Tuning a nanobody against a HigA antitoxin

The starting design is a nanobody of 121 residues, modelled against a bacterial addiction module antidote protein of the HigA family.

Target sequence: MRLPTHRAPTSPGEMLKEEFLEPFELTQAELSRRMRVTPRVVNEICQGKRAITPRTAILLSDVLGTQPDFWLHCRLKWDLWHEYKRMKRKIA

Starting nanobody: QVQLVESGGGSVQAGGSLRLSCAASGYIYKIVLAAWFRQAPGKGDERVAVIFSRSGDANYADSVKGRFTISQDNAKNTVYLQMNSLKPEDTALYYCASRIQLEDNPITVNWGQGTQVTVSS

Modelled complex:
Amino acid sequence: MRLPTHRAPTSPGEMLKEEFLEPFELTQAELSRRMRVTPRVVNEICQGKRAITPRTAILLSDVLGTQPDFWLHCRLKWDLWHEYKRMKRKIA
Amino acid sequence: QVQLVESGGGSVQAGGSLRLSCAASGYIYKIVLAAWFRQAPGKGDERVAVIFSRSGDANYADSVKGRFTISQDNAKNTVYLQMNSLKPEDTALYYCASRIQLEDNPITVNWGQGTQVTVSS
């Protein structure tokens, strides 16, 4: 996996909003209903207040047709990039 | 790298039917999410239908429920919109969007250029 060196990667919430919800005009309510979760779960993921867990990655993928590891990779990139920045270390 | 090509548009009298097709050109692994949109002159875009390819479920705009049906043929990498009981208000440029998975790359949203549907009274 390669991390960007000069800007933050796309967050999981940003990926969900900008690559899946907005282009297809899917509402958070519609997605949550199809995932069988509360709208709060989807909203908090989109706002970056809730991490995508393996369970949630599976539920998202069941609806959106992705593989679950797509979402977990988004989370991994985001978390690692921010940890490098918090530690004040150069990204290799 | 992937192009979406719409076809099946044209002119029809009110009450008639048309079937639009949206074919993915190029090598793809699968279509995972697809939608039809329309843009009438002087109006914003309207999502007409969306299909969730894994489940086969679909959602429709209220204005077309019961008249339009979205479907998908994975063997042909093609998404369809069957439009029945057409009304003059359905006159628009119809275009498709698909989220397409390639074997070796992340998928992006792809858009077609559109096919005109004109419904005369």

Residues are numbered sequentially along each chain, without an antibody numbering scheme. All structures and binding effects described here come from computation, not experiment.

The nanobody sits over a target loop running from P23 to L26 and the helices nearby. Its L33, A35, F37, R99 and V109 gather around target F24, while framework R47 hydrogen bonds to the loop's backbone and pairs with target E30. CDR2 meets target L26, R34 and the stretch from S61 to T66. Each design below modifies the current lead, initially this starting nanobody, and is compared with it.

1. F52V in CDR2 and A97I at the base of CDR3 together send computed binding sharply down. Binder F52 normally rests against target L26, R34 and V63, while A97 only grazes target F24. The variant has no reliable modelled position on the target, so its new contacts are unknown. Valine may be too short, or isoleucine too bulky, but the pair cannot tell us which. Neither is kept.

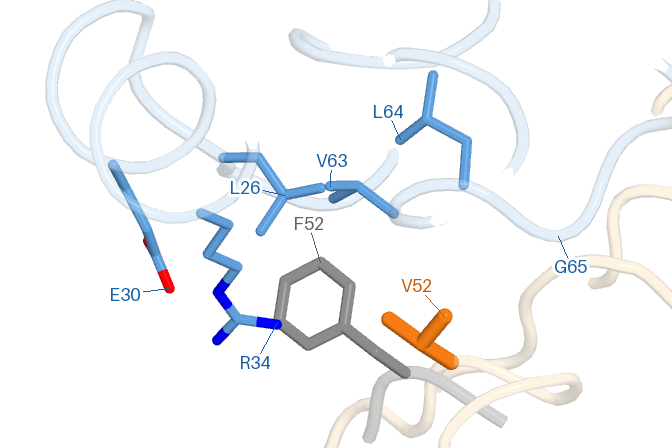
F52V beside target L26, E30, R34, V63, L64 and G65, with the old side chain in gray, the new one in orange and target residues in blue. Each close-up shows one of several predicted models, with close polar atoms joined by dashes; only those that persist from model to model count as bonds in the text.

2. With F52G alone, predicted affinity decreases steeply, and the swap is dropped. Again the nanobody cannot be placed with confidence. Glycine removes the whole ring that covered target L26, V63 and the side chain of R34. Both replacements at this position shrink it, suggesting that this patch needs a large hydrophobic partner.

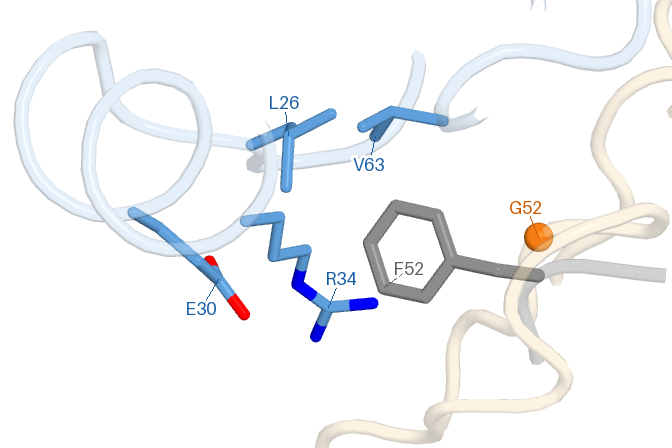
F52G with target L26, E30, R34 and V63.

3. The design combining R54Y in CDR2 with S98Y in CDR3 scores far below the current lead and is set aside. Binder R54 had hydrogen bonded to the backbone of target S61, G65 and T66 and leaned against D62, while S98 had only brushed target F24. Two new rings could crowd the interface, but with no dependable pose, neither can be singled out.

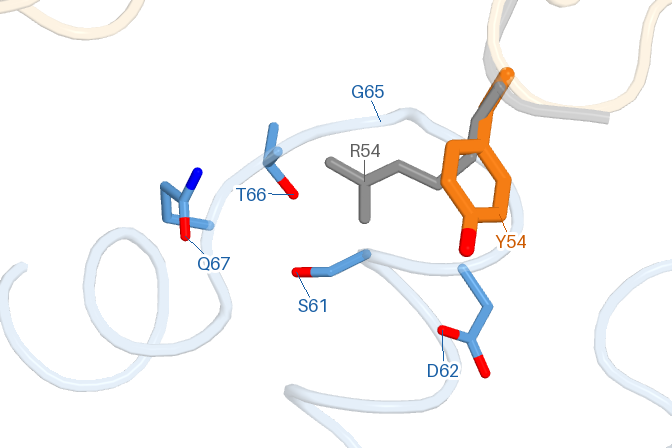
R54Y with target S61, D62, G65, T66 and Q67.

4. Pairing K30R in CDR1 with Q101I in CDR3 makes the modelled interaction stronger, and both swaps enter the current lead. Binder K30 made only glancing contact with target G65 and Q67, whereas arginine hydrogen bonds to the G65 backbone. Its broad guanidinium group is well suited to an exposed carbonyl. Position 101 just skims G65 as either glutamine or isoleucine. The new bond is a plausible explanation, though the gain belongs to the pair.

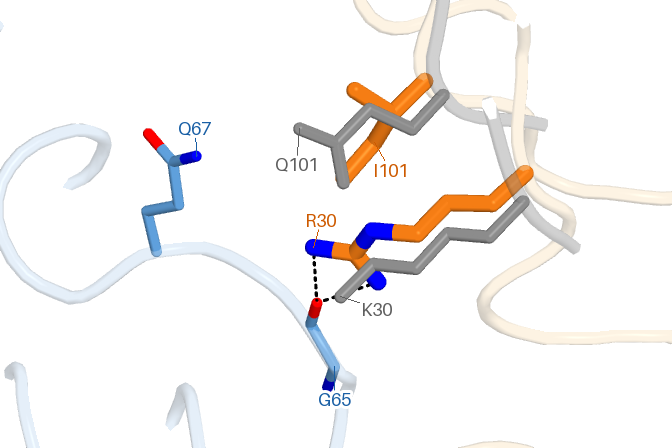
K30R and Q101I with target G65 and Q67.

5. R54S underperforms the current lead in silico, so arginine stays. Serine hydrogen bonds to the backbone of target D62 and V63, replacing arginine's bonds to S61, G65 and T66 and giving up its close fit against D62 and G65. Nearby, binder N59 loses its hydrogen bond to target R34. Serine's new bonds may hold CDR2 in a less favorable position.

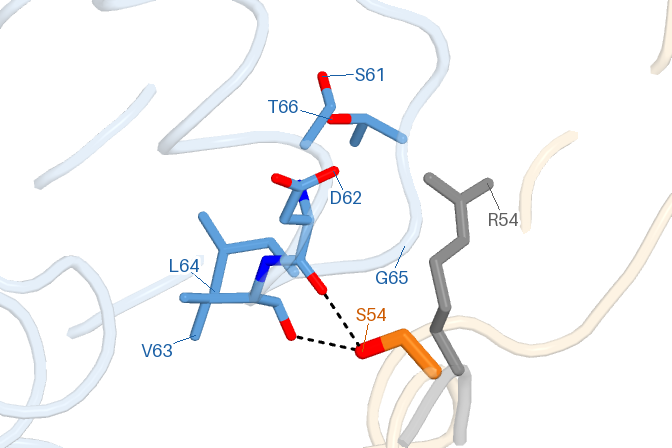
R54S with target S61, D62, V63, L64, G65 and T66.

6. I107L in CDR3 leaves predicted affinity about where it was and is not adopted. In the current lead, binder I107 lies against target F20 and F70, while leucine reaches only F70. The two side chains share their size and hydrophobic character, and the exact branching seems to matter little beside these rings.

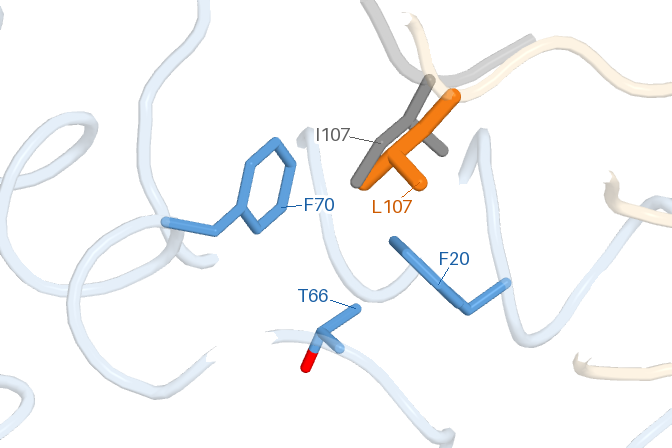
I107L with target F20, T66 and F70.

7. Computed binding holds roughly steady with R99L, also in CDR3, and the current lead is unchanged. Leucine gives up all of arginine's contacts with target E19, including a salt bridge and a backbone hydrogen bond, but still presses against F20 and F24. Elsewhere, binder F37 leaves target F24, and binder R47 loses its salt bridge to target E30. That all this costs so little suggests that covering the two rings counts for more here than pairing charges.

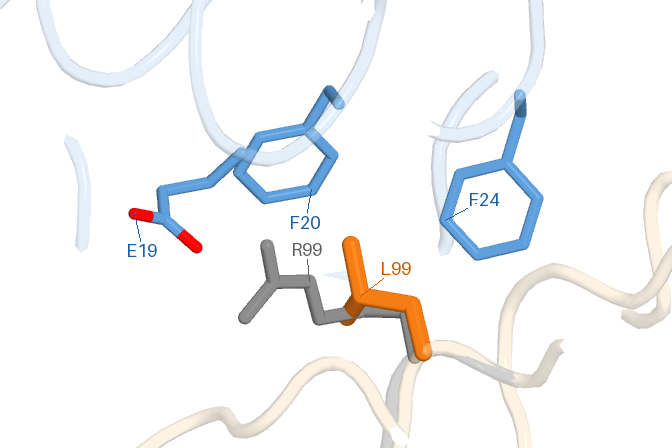
R99L with target E19, F20 and F24.

8. Predicted affinity increases with V109L in CDR3, and this design becomes the current lead. Leucine meets the same target residues as valine, P23 and F24, but its extra carbon may let it fit this nonpolar surface more snugly. The gain comes even though binder F37 loses contact with target F24 and the salt bridge from binder R47 to target E30 disappears.

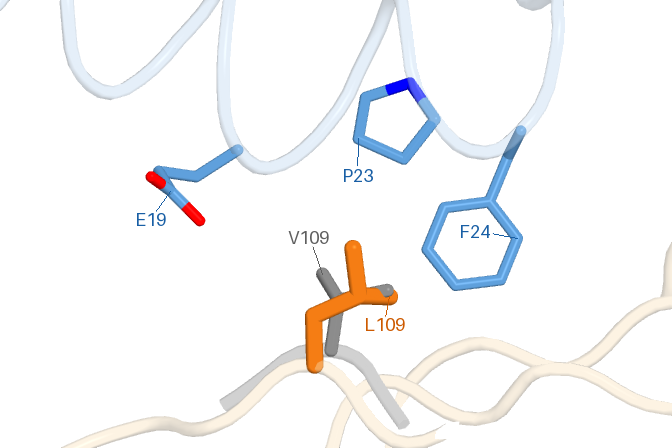
V109L with target E19, P23 and F24.

9. V32S in CDR1 scores above the current lead and is carried forward. Valine simply rested against target G65, whereas serine hydrogen bonds to the backbone of target L64. Next door, binder L33 now reaches target F20, L26 and L64 as well as F24. A smaller, polar residue appears to let the loop settle closer, seating its neighbor in a hydrophobic pocket.

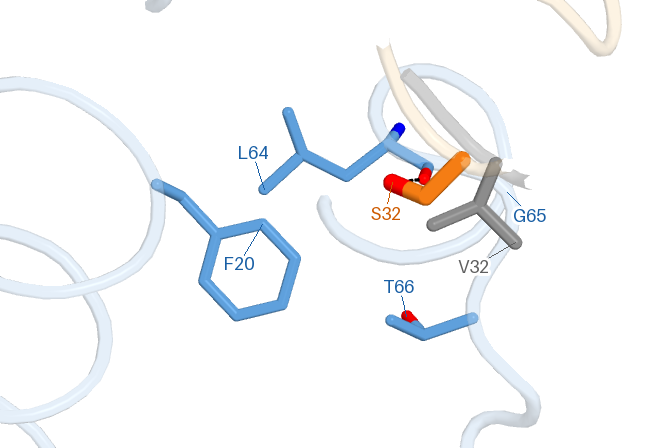
V32S with target F20, L64, G65 and T66.

10. The modelled interaction gets much weaker with L33E, which is discarded. Of leucine's partners on the target, F20, F24, L26 and L64, glutamate keeps only F24. Binder S32 gains contact with target G65, but binder V50 loses target L26 and binder R99 loses its salt bridge to target E19. Placing a charge among nonpolar side chains is costly, and it probably unsettles the surrounding interface.

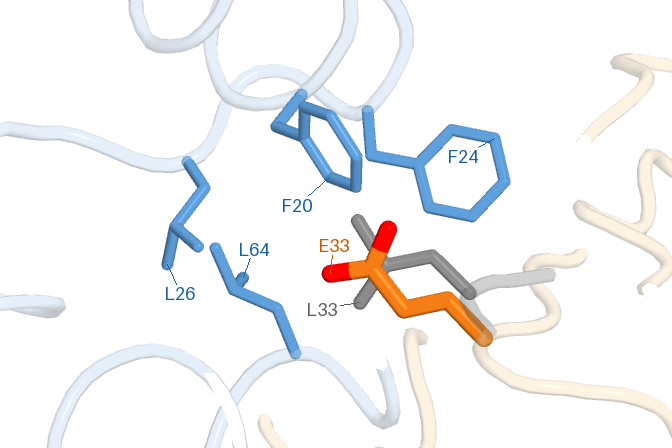
L33E with target F20, F24, L26 and L64.

11. At the same position, L33Y lowers computed binding by a wide margin, so leucine remains. Tyrosine retains target F20, F24 and L64 and adds a hydrogen bond to the F20 backbone, but misses L26. The contacts that binder F37 and R47 lost in design 8 return, and S32 touches target G65, while binder V50 and I107 lose target F24 and E19, respectively. The contacts alone do not explain so large a drop. Taken with glutamate, it suggests a pocket that prefers a nonpolar side chain of leucine's size.

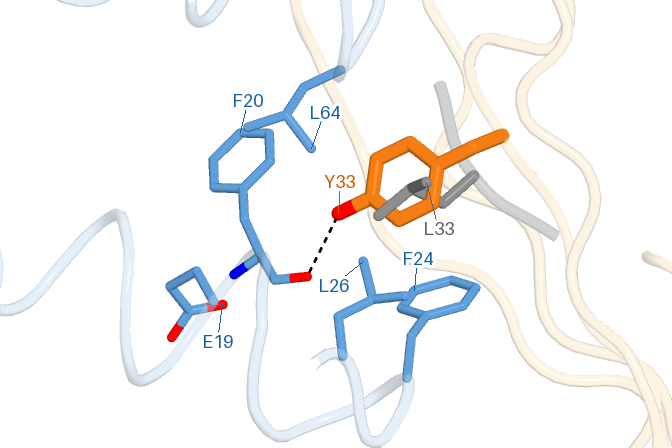
L33Y with target E19, F20, F24, L26 and L64.

12. Made together, D57G in CDR2 and N105D in CDR3 decrease predicted affinity, and neither is retained. Glycine removes binder D57's salt bridge to target R34. Aspartate loses N105's hydrogen bond to target D69, keeps only a faint contact with F70, and brings a negative charge near an acidic residue. Binder R54 gains a salt bridge to target D62, but binder L33 and I107 slip from target L26 and E19. Either swap could account for the decline.

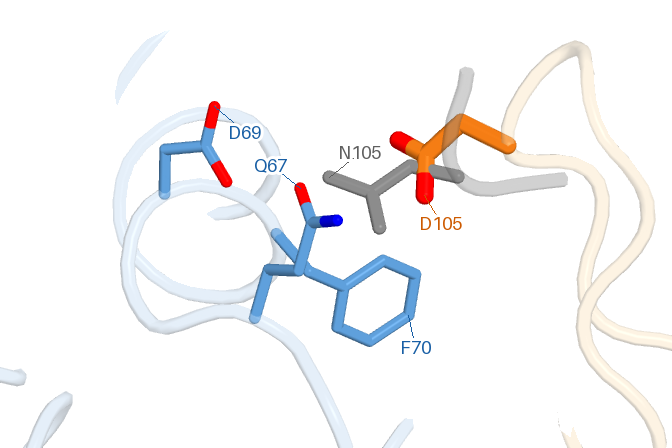
N105D with target Q67, D69 and F70.

13. R54A scores about level with the current lead and is not taken up. Arginine's hydrogen bonds to the backbone of target S61 and T66 vanish, leaving alanine in light contact with D62, V63 and G65. Those bonds therefore look dispensable, and shortening alone is unlikely to explain design 5. Serine's own bonding may have been the problem, although it was tested on an earlier lead.

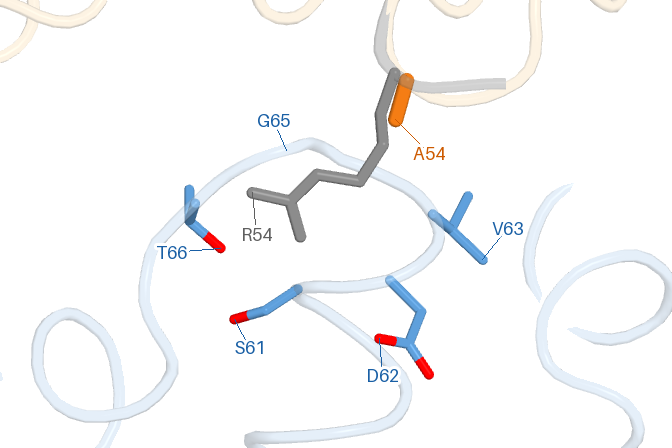
R54A with target S61, D62, V63, G65 and T66.

14. N105G makes no appreciable difference to the modelled interaction, and asparagine stays. Glycine has no lasting contact with the target, giving up the hydrogen bond to D69 and the contact with F70, and binder I107 loses target E19. Asparagine's contacts thus seem to add little. The decline in design 12 more likely reflects the missing D57, the added charge at 105, or both.

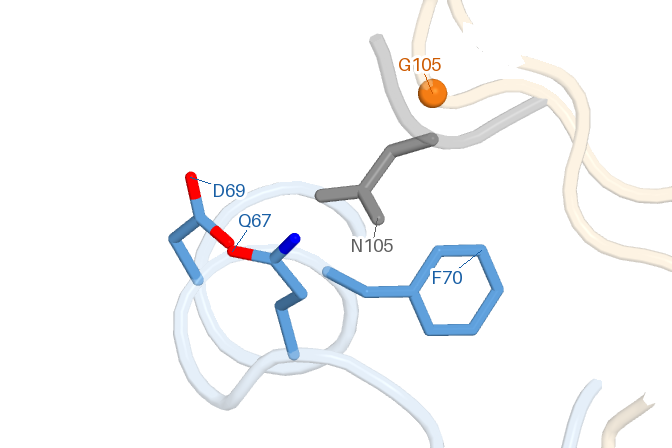
N105G with target Q67, D69 and F70.

15. Computed binding goes down with L109Q, which is left behind. Glutamine still meets target F24 but loses P23, and binder L33 pulls away from target F20, L26 and L64. A polar amide is a poor match for proline and phenylalanine rings. Across valine, leucine and glutamine, the position appears to reward nonpolar bulk, which may also help keep L33 seated.

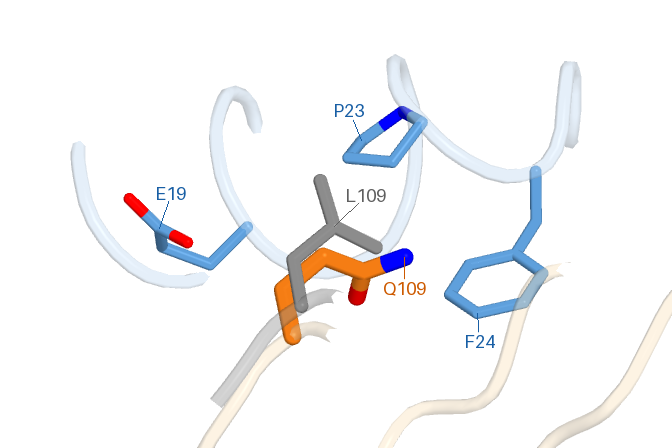
L109Q with target E19, P23 and F24.

16. R99A underperforms in silico, leaving the current lead in place. Alanine keeps target F24 but loses E19 and F20, while binder L33, V50 and I107 lose target L26, F24 and E19, respectively. Leucine also gave up E19 in design 7, on an earlier lead, yet kept F20 and held its ground. The likely requirement is a side chain long enough to cover both rings.

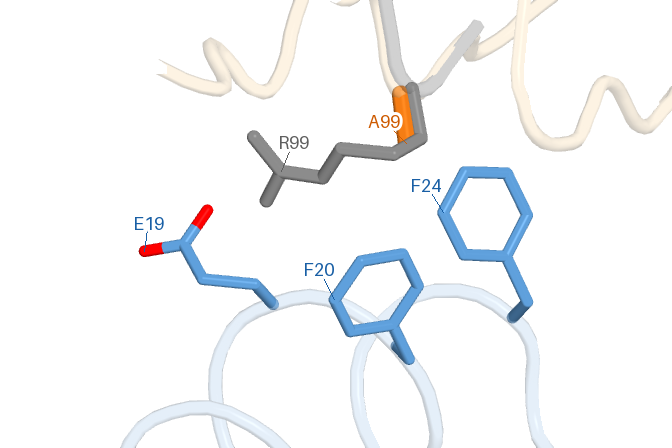
R99A with target E19, F20 and F24.

The best design overall is design 9, carrying K30R, V32S, Q101I and V109L. It scores far above the starting nanobody, and its predicted interface is confident. In the final model, binder Y29 hydrogen bonds to target Q67 and I101 rests against target T66, but the R30 bond seen in design 4 is not among the main contacts.

Final nanobody: QVQLVESGGGSVQAGGSLRLSCAASGYIYRISLAAWFRQAPGKGDERVAVIFSRSGDANYADSVKGRFTISQDNAKNTVYLQMNSLKPEDTALYYCASRIILEDNPITLNWGQGTQVTVSS

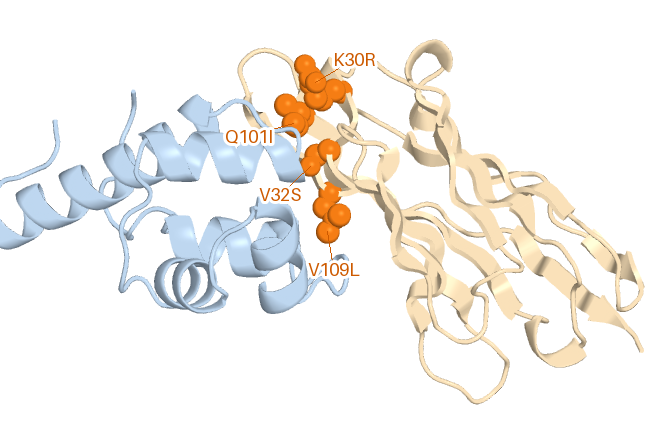
The whole final complex, with the target in pale blue, the nanobody in pale orange and side chains that differ from the start as orange spheres.

The predictions favor a binder that closely covers the hydrophobic surface formed by target F20, P23, F24, L26, V63 and L64. On the nanobody, that means leucine at 33, a large ring at 52, leucine at 109, and a long side chain such as arginine or leucine at 99. A small serine at 32, bonded to the target backbone, appears to help seat this core. R30 and I101 are supported as a pair, and D57 is prudent to keep opposite target R34.

The modelled interface is more forgiving at binder 54, 105 and 107, which accept alanine, glycine and leucine, respectively. The predictions argue against a charge or a bulky ring at 33, shrinking 52, alanine at 99, a polar side chain at 109 and serine at 54. They also disfavor the pairs R54Y with S98Y and D57G with N105D. Around this target, a good hydrophobic fit is generally predicted to matter more than an extra hydrogen bond or salt bridge.